The target is the ADF-H domain of mouse Twinfilin-2: GLAFPLQPEAQRALQQLKQKTVNYIQLKLDLERETIELVHTEPTNVAQLPSRIPRDAARYHFFLYKHTHEGDALESVVFIYSMPGYKCSIKERMLYSSCKSRLLDSVEQDFQLEIAKKIEIGDGAELTAEFLYDEVH

The starting antibody Fv, numbered sequentially along each chain: VH: EVQLVQSGAEVKKPGESLKISCKGSGYTSPYNAIGWVRQMPGKGLEWMGIIVIGESLTRYSPSFQGQVTISADKSITTAYLQWSSLKASDTAMYYCARYDLLDPEFFDHWGQGTLVTVSS VL: DIVMTQTPLSSPVTLGQPASISCRSSQSLQITYGKSALYWLQQRPGQPPRLLIYEASNRASGVPDRFSGSGAGTDFTLKISRVEAEDVGVYYCMQDLQIPVTFGGGTKVEIK

Computed backbone of the complex, before any changes:
């Protein structure tokens, strides 16, 4: 896959996600620097997740999803690629899609994070509590 | 210098399969994508779809989704356009065009075209 | 689909005189940083298309400075300040904001 290196702040955020000291990471590509950059790690619950999705830019997201299955409390890291259909150029969309696989390989191999689900969306409204439950189960 | 060389002209009958190629050379980065553009005789340009060579990641125009297959062989930097069953309405000139995903230019290099003629 | 409408369909021009081609999109082509997802191509007789202008106003490498692009939002213009014989051909505007990539219908520039 195409590889943009993670900036140091993004690397630190992924370590914090592994340690569960943050529960949400938003990343973007910086085309001029050719890097994957941290946007923020603001604490996020399921109800807030739709509001994190930009309407005018593609983004990668990692979210620590807390859920219950057969009586057991579980925490699963979900990956979300958000790509609005109208405000991103085709080049931007293709670039994010191409860099996604290398990013996920690095997250799993270099940060030892298991990604329970890989989700692609165009609109934050798609990220309901019901949707997330159905995706992981 | 980037160059795109397409396979030669084809004369086919309806129902036959066909795979045409676009071989690139001179790429200076791994971020290359190849788009396919149809030009029917005497008509304008129609975008068919795009593939990122290194990823085999494709996107199709809705008008061509399910009508053609776009693929690539990254080991020889070649993109392909193929039909499982040609129709007479597929008679056209087919161009490949390249862009580096990091550059602001779009379709900055074009192949010479492949004329496909489908007749009974 | 974003519809791209070019005018005129044909532009016969006396050698050395200017030509102006208009392209209108069915929705805004503005992207981030004030840029536009709008491109101009030239297709000379019997040749593949050639990129002339990217992001509405930037000349591609090797394009003579007699070609200029302008516009924003939904209205764009390509100008040729002094038409030369080698400028005969069909000119297309093109957008890459959304799939499918779409082209205008073309404007034929010819010497009268």
């Amino acid at each position: 896959g195409l590889a943009f290196p993670l900036q140091p702040e993004a690397q630190r955020a992924l370590q914090q996600l592994k340690q569960k000291t943050v529960n949400y990471i938003q990343l973007k590509l910086d085309l001029e620097r050719e890097t994957i950059e941290l946007v923020h790690t603001e604490p996020t619950n399921v109800a807030q997740l739709p509001s994190r999705i930009p309407r005018d830019a593609a983004r990668y997201h990692f979210f620590l999803y807390k859920h219950t299955h057969e009586g057991d409390a579980l925490e699963s890291v979900v990956f979300i690629y958000s790509m609005p259909g109208y405000k991103c150029s085709i080049k931007e969309r293709m670039l994010y899609s191409s860099c996604k696989s290398r990013l996920l390989d690095s997250v799993e191999q270099d940060f030892q994070l298991e990604i329970a689900k890989k989700i692609e969306i165009g609109d934050g409204a798609e990220l309901t509590a019901e949707f997330l439950y159905d995706e992981v189960h | 210098e980037v160059q795109l060389v397409q396979s030669g002209a084809e004369v086919k009958k309806p129902g036959e399969s066909l795979k045409i190629s676009c071989k690139g050379s001179g790429y200076t980065s791994p971020y290359n994508a190849i788009g396919w553009v149809r030009q029917m005789p005497g008509k304008g340009l129609e975008w068919m779809g795009i593939i990122v060579i290194g990823e085999s990641l494709t996107r199709y125009s809705p008008s061509f989704q399910g009508q053609v297959t776009i693929s690539a062989d990254k080991s020889i930097t070649t993109a392909y356009l193929q039909w499982s069953s040609l129709k007479a309405s597929d008679t056209a000139m087919y161009y490949c065009a390249r862009y580096d995903l990091l550059d602001p230019e779009f379709f900055d290099h074009w192949g010479q075209g492949t004329l496909v003629t489908v007749s009974s | 689909d974003i519809v791209m409408t070019q005018t005129p369909l044909s532009s016969p021009v006396t050698l050395g005189q200017p030509a102006s081609i208009s392209c209108r999109s069915s929705q805004s082509l503005q992207i981030t940083y004030g840029k536009s997802a709008l491109y101009w191509l030239q297709q000379r007789p019997g040749q593949p298309p050639r990129l002339l202008i990217y992001e509405a106003s930037n000349r591609a490498s090797g394009v003579p400075d007699r070609f200029s692009g302008s516009g924003a939002g939904t209205d764009f213009t390509l100008k040729i300040s002094r038409v030369e014989a080698e400028d005969v051909g069909v000119y297309y505007c093109m957008q890459d904001l959304q799939i499918p990539v779409t082209f205008g219908g073309g404007t034929k520039v010819e010497i009268k």

All structures and binding effects here are computational predictions, with no experimental measurements behind them.

Problem: How does VH Y31I/D100Q/P104E with VL D96R compare with the starting design, our first parent?

Solution: Predicted affinity decreases. Three mutations alter charge in CDR-H3 and CDR-L3, but neither antibody is placed reliably on the target, so contacts cannot say why.

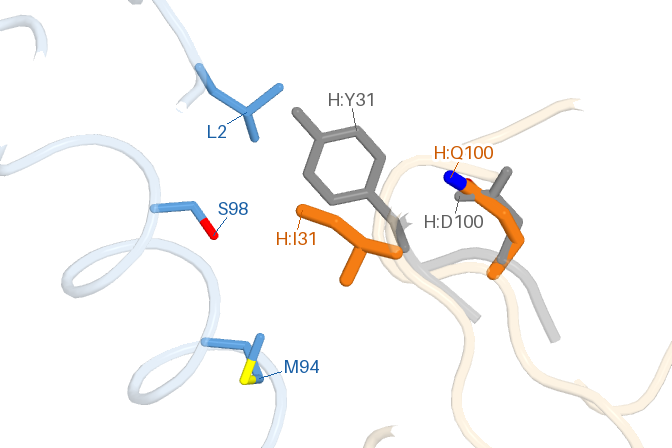
VH Y31I/D100Q near target Leu2, Met94 and Ser98, with the parent overlaid on the mutant's pose (old side chains gray, new orange, target blue). These views use one predicted model apiece and draw its polar contacts as dashes; the text goes by what most predictions agree on, which may be fewer bonds.

Problem: What about VH E105M with VL Q27I/D96F/L97W?

Solution: This mutant underperforms in silico. Despite the added hydrophobic and aromatic surface, no definite binding mode emerges.

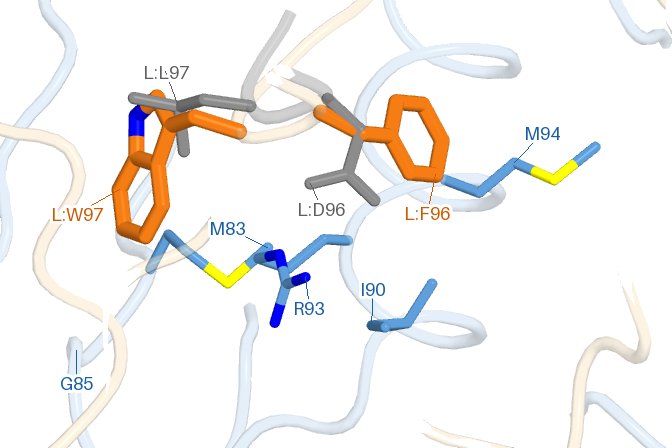
VL D96F/L97W near target Ile90, Arg93 and Met94, parent overlaid.

Problem: What does VH L57T/L101D/P104Y with VL D96Q do?

Solution: It is predicted to be deleterious. Two VH leucines become polar, and the placement remains too uncertain to interpret.

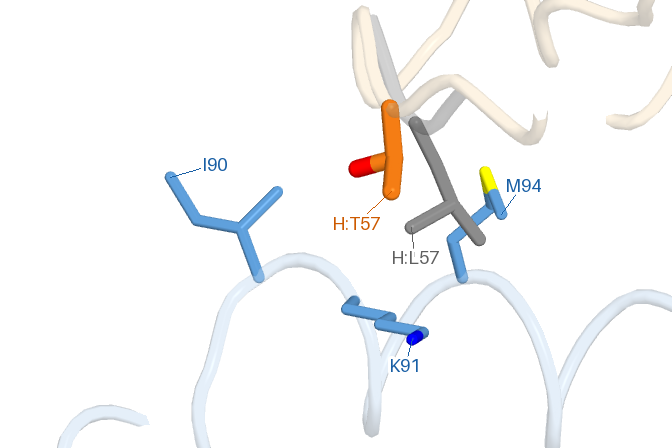
VH L57T near target Ile90, Lys91 and Met94, parent overlaid.

Problem: How does VH L57K/R59Y/D103Y fare?

Solution: Predicted affinity increases, and this mutant becomes the parent. A defined complex appears, with VH Tyr59 in CDR-H2 lying against the target's helical Ile90, Arg93 and Met94, a plausible seat for an aromatic ring. VH Lys57 only grazes target Ser97, and VH Tyr103 has no consistent partner. Credit cannot be divided among the three.

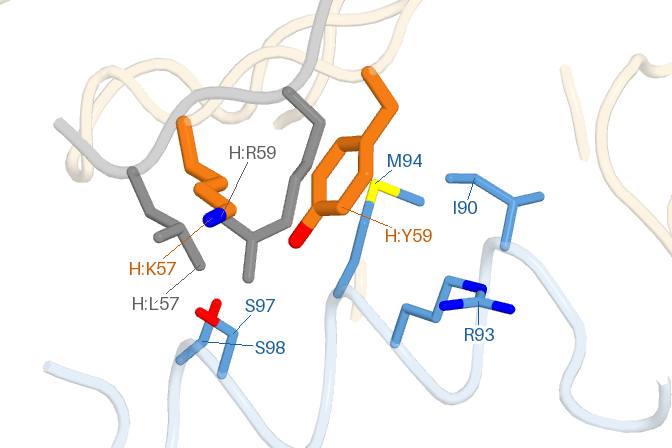
VH L57K/R59Y near target Ile90, Arg93, Met94 and Ser97.

Problem: What follows from VH K57L/L102I with VL Y33R?

Solution: The mutant is predicted to bind worse. The antibody shifts, and VH residue 102 in CDR-H3 trades hydrophobic target Leu2 and Phe4 for Glu34, perhaps a poorer match. VH Leu57 rests on target Ser97, while VL Arg33 loses the tyrosine's hydrogen bond to target Asp30.

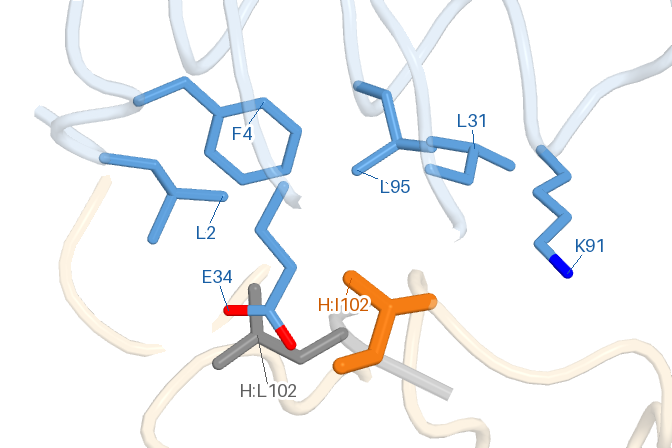
VH L102I near target Leu2, Phe4 and Glu34.

Problem: What do you expect of VH Y31I/I50M/P104Y?

Solution: Predicted affinity decreases sharply, and the complex loses definition. In the parent, VH Tyr31 in CDR-H1 hydrogen-bonds to the backbone of target Gly1 and Leu2, VH Ile50 covers target Ile90 and Met94, and the VH Pro104 backbone bonds to target Lys91. Disturbing any of these could be responsible.

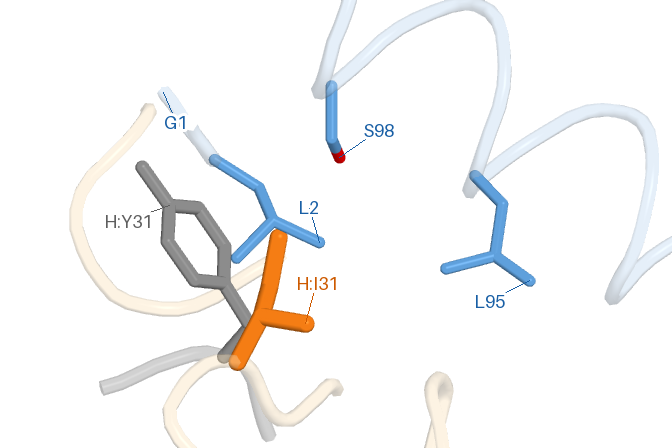
VH Y31I near target Gly1 and Leu2.

Problem: Where does VH E55D/K57L/E105R with VL T32N stand?

Solution: It underperforms the parent in silico. VH Asp55 gains a hydrogen bond to target Ser98, and VL Asn32 one to the target Asp56 backbone. However, the antibody moves, and VH Tyr99 and Pro104 release target Lys91. VH Arg105 now brushes that lysine, so charge repulsion may contribute.

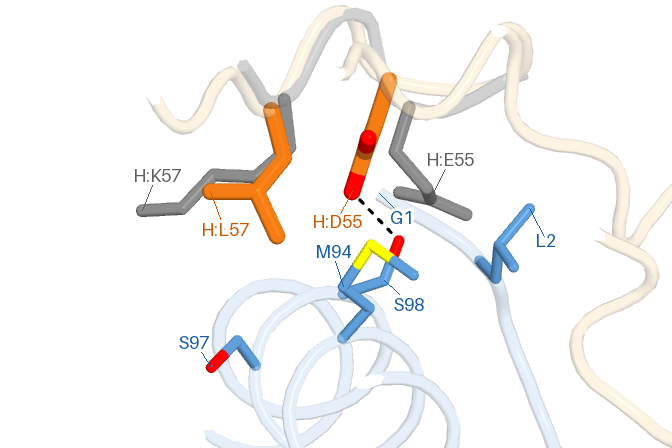
VH E55D/K57L near target Gly1, Ser97 and Ser98, parent overlaid.

Problem: What happens with VH K57L/Y99I/F106G?

Solution: The combination is predicted to be harmful. CDR-H3 gives up two rings: VH Ile99 keeps target Lys91 but loses Met94, while VH Gly106 loses target Ile90 and scarcely reaches Lys91. Thinner packing and a more flexible loop are possible causes.

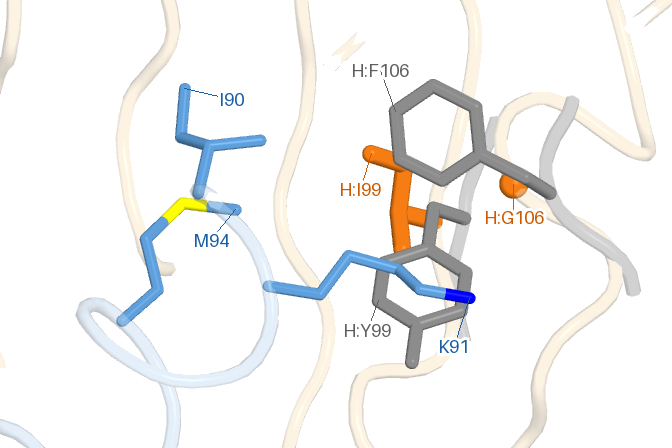
VH Y99I/F106G near target Ile90, Lys91 and Met94.

Problem: How does VH Y59E/L102I/Y103F/P104Y compare?

Solution: It is predicted to bind far worse, with no dependable placement. VH Glu59 puts a charge where a ring covers target Ile90 and Met94, and removing VH Pro104 may reshape the backbone that holds target Lys91.

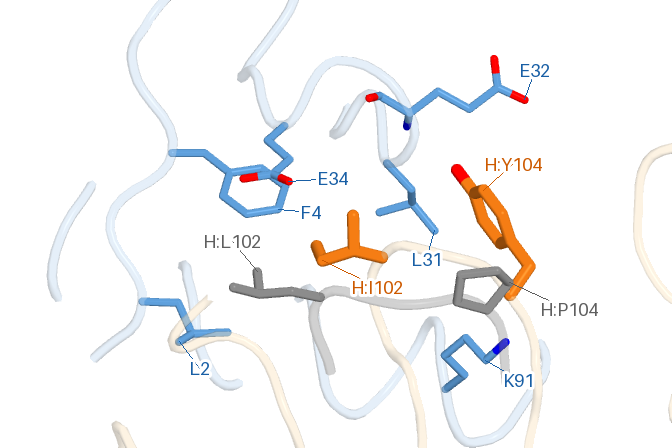
VH L102I/P104Y near target Leu2, Phe4 and Lys91.

Problem: And VH E55N/Y59R/L102V with VL V101Q?

Solution: Predicted affinity decreases greatly, and no clear complex remains. VH Val102 may be too short to replace the leucine against target Leu2 and Phe4. Near target Ile90, VH position 59 loses its ring and VL position 101 turns polar.

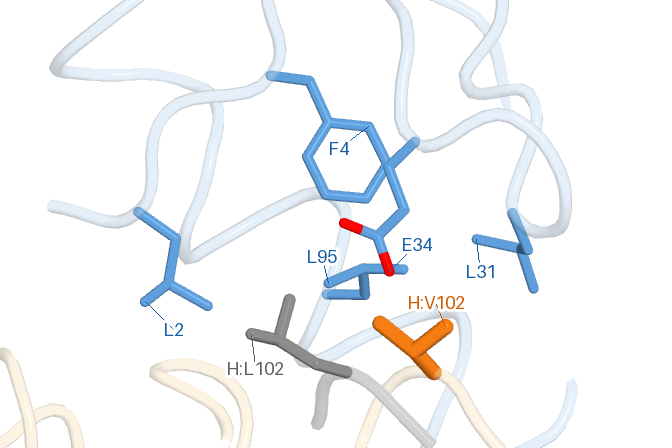
VH L102V near target Leu2, Phe4 and Leu95.

Problem: What does VH Y31Q/V52W with VL L97S/Q98V do?

Solution: It is predicted to be strongly deleterious, leaving the binding mode unresolved. The VH Tyr31 ring against target Gly1 and Leu2 is gone, and tryptophan may crowd the spot where VH Val52 meets target Met94. The VL mutations could also disturb the backbone bond from VL Leu97 to target Ser89.

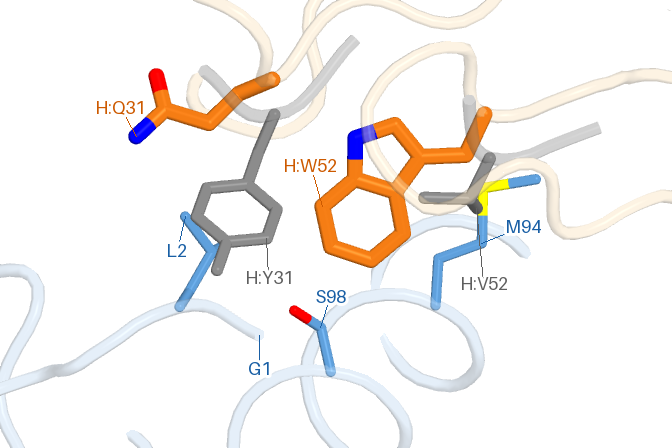
VH Y31Q/V52W near target Gly1, Leu2 and Met94.

Problem: How does VH Y59H/L102F/P104Q with VL Y39W fare?

Solution: It underperforms by a wide margin in silico and cannot be placed reliably. In the parent, both VL Tyr39 and the VH Pro104 backbone hydrogen-bond to target Lys91, so changing them together may unsettle that site.

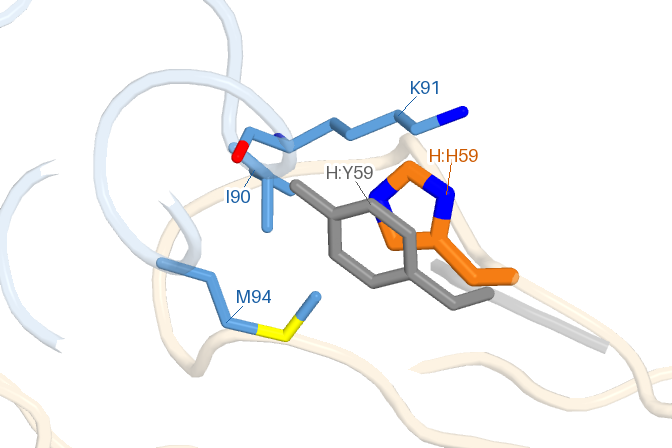
VH Y59H near target Ile90, Lys91 and Met94, parent overlaid.

Problem: What about VH Y31N/L102V/F106Q?

Solution: Predicted affinity decreases, and the orientation becomes uncertain. These smaller or more polar side chains probably give up packing at the target's N-terminal loop and at its Ile90 and Lys91.

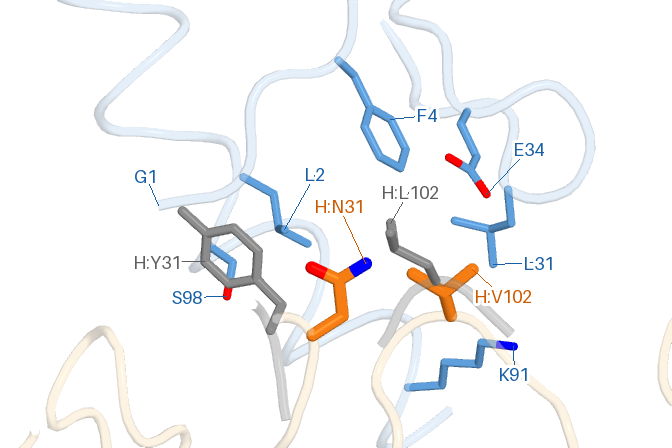
VH Y31N/L102V near target Gly1, Leu2 and Phe4.

Problem: What do you expect of VH E55D/Y59R/Y99V with VL T32N?

Solution: Predicted affinity increases greatly, making this the new parent. The antibody shifts: VH Asp55 hydrogen-bonds to target Ser98, VH Arg59 to target Ser97 while lying on Met94, and VL Asn32 to the target Asp56 backbone. VH Val99 still meets target Lys91, although the VL Asp96 salt bridge to that lysine is lost. The new polar pairings plausibly outweigh this. E55D, Y59R and T32N all occur in earlier losing mutants, so context appears to matter.

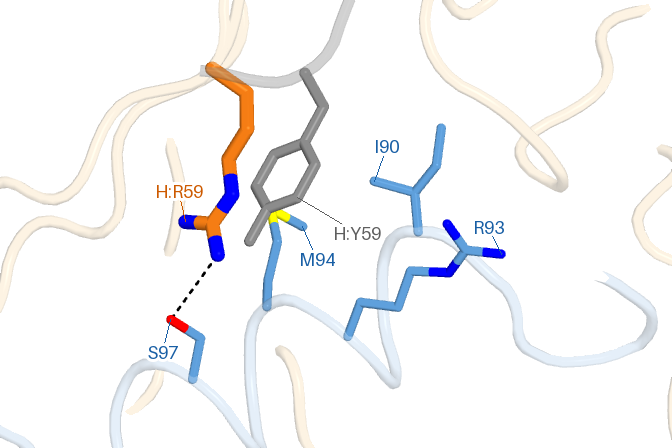
VH Y59R near target Ile90, Arg93, Met94 and Ser97.

Problem: Where does VH V52L/K57L/F106A stand?

Solution: It is predicted to bind worse. VH Leu52 reaches target Leu2, and VH Leu57 exchanges hydrogen bonds to target Ser97 for packing, while VH Arg59 leaves target Met94. VH position 106 only skims target Lys91 before and after, so the contacts give no clear cause.

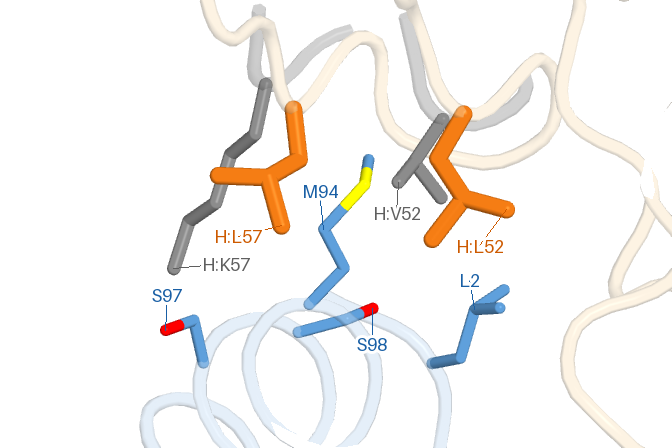
VH V52L/K57L near target Leu2, Met94 and Ser97.

Problem: What happens with VH K57L/Y103D and VL Q30L/I31T?

Solution: The mutant outperforms in silico and becomes the parent. VH Leu57 lies against target Met94 and Ser97, and VH Asp103 keeps a backbone bond to target Lys91, which needs no ring. In CDR-L1, packing against target Lys87 passes from VL position 31 to VL Leu30, which may suit the lysine's hydrocarbon stem. K57L also appears in several losers, so it cannot take the credit alone.

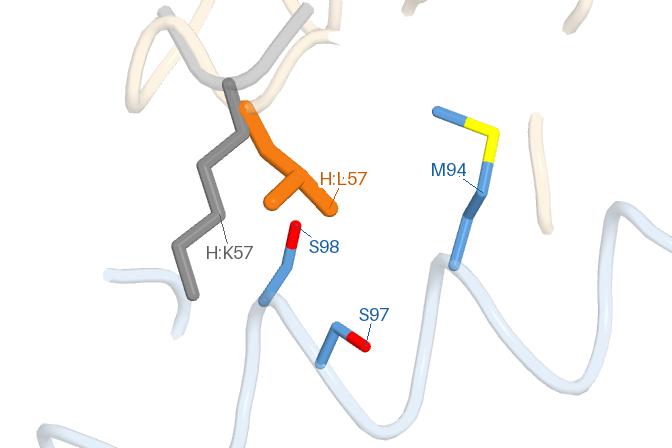
VH K57L near target Met94, Ser97 and Ser98.

Problem: What follows from VH V99I with VL N32T/V101L?

Solution: These mutations are predicted to be very harmful. VL Thr32 keeps the bonds to the backbone of target Asp56 and Lys87 but loses asparagine's bond to target Glu92. Hydrogen bonds from VH Tyr31 to target Glu34 and VH Arg59 to target Ser97 also vanish. VH Ile99 retains target Lys91, and new packing of VL Leu101 against target Ile90 apparently fails to compensate.

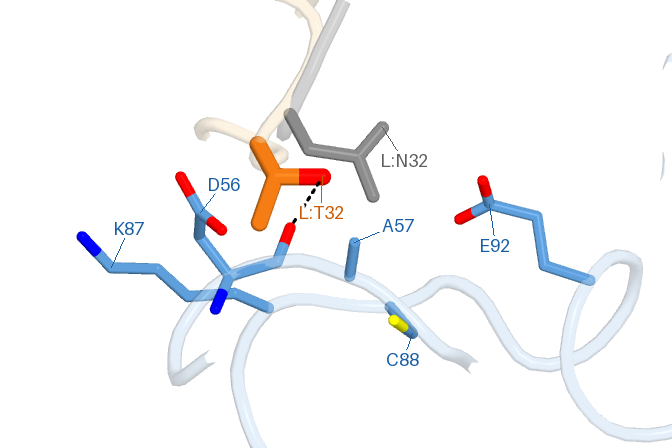
VL N32T near target Asp56, Lys87 and Glu92.

Problem: How does VH D55E with VL L30Q/T31I/N32T compare?

Solution: Predicted affinity decreases steeply. VL Thr32 touches target Lys87 but makes none of asparagine's hydrogen bonds, and packing on that lysine moves from VL position 30 back to 31. The longer VH Glu55 bonds to target Ser101 and the Leu2 backbone instead of Ser98, while VH Leu57 and Arg59 leave target Met94. Either site could explain the loss.

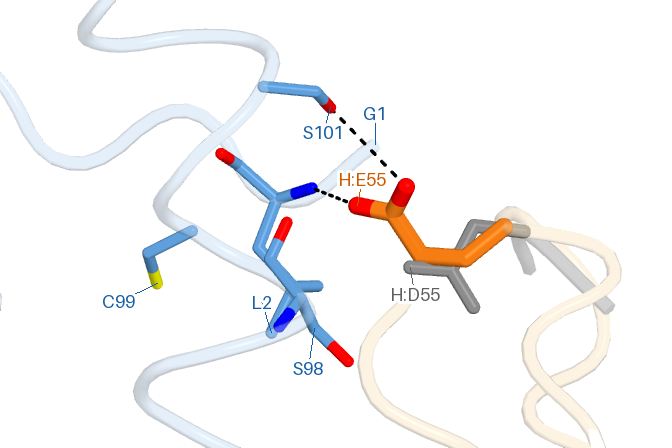
VH D55E near target Leu2, Ser98 and Ser101.

The best design overall, predicted to bind far better than the start, differs from it by VH E55D/Y99V and VL Q30L/I31T/T32N: VH: EVQLVQSGAEVKKPGESLKISCKGSGYTSPYNAIGWVRQMPGKGLEWMGIIVIGDSLTRYSPSFQGQVTISADKSITTAYLQWSSLKASDTAMYYCARVDLLDPEFFDHWGQGTLVTVSS VL: DIVMTQTPLSSPVTLGQPASISCRSSQSLLTNYGKSALYWLQQRPGQPPRLLIYEASNRASGVPDRFSGSGAGTDFTLKISRVEAEDVGVYYCMQDLQIPVTFGGGTKVEIK

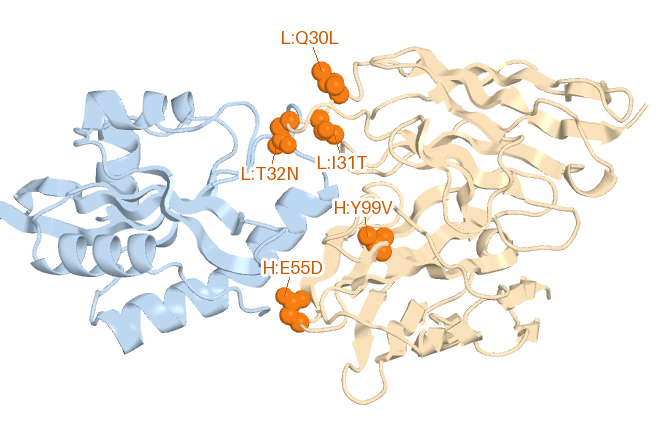
The final complex, with the target pale blue, the binder pale orange and side chains that differ from the start as orange spheres.

What, then, does this target want? Mutations come in groups here, so each preference is an inference. The predictions favor hydrophobic cover for the target helix: VH Ile50 and Leu57 on its Met94, VH Val99, Leu101 and Phe106 on its Lys91, and VH Leu101 and Leu102 on its Leu95. The backbone of VH residues 103 to 105, with proline at 104, also hydrogen-bonds to that lysine.

Around this core, they favor polar side chains of suitable reach: VH Asp55 for target Ser98, VH Arg59 for target Ser97, and VL Asn32 for target Asp56, Lys87 and Glu92, with VL Leu30 packing alongside. VH Tyr31 supplies both a ring for target Leu2 and Phe4 and a hydrogen bond to target Glu34.

The predictions disfavor every combination that replaces VH Tyr31, Leu102, Pro104 or Phe106, enlarges VH Val52, or returns VL Asn32 to threonine.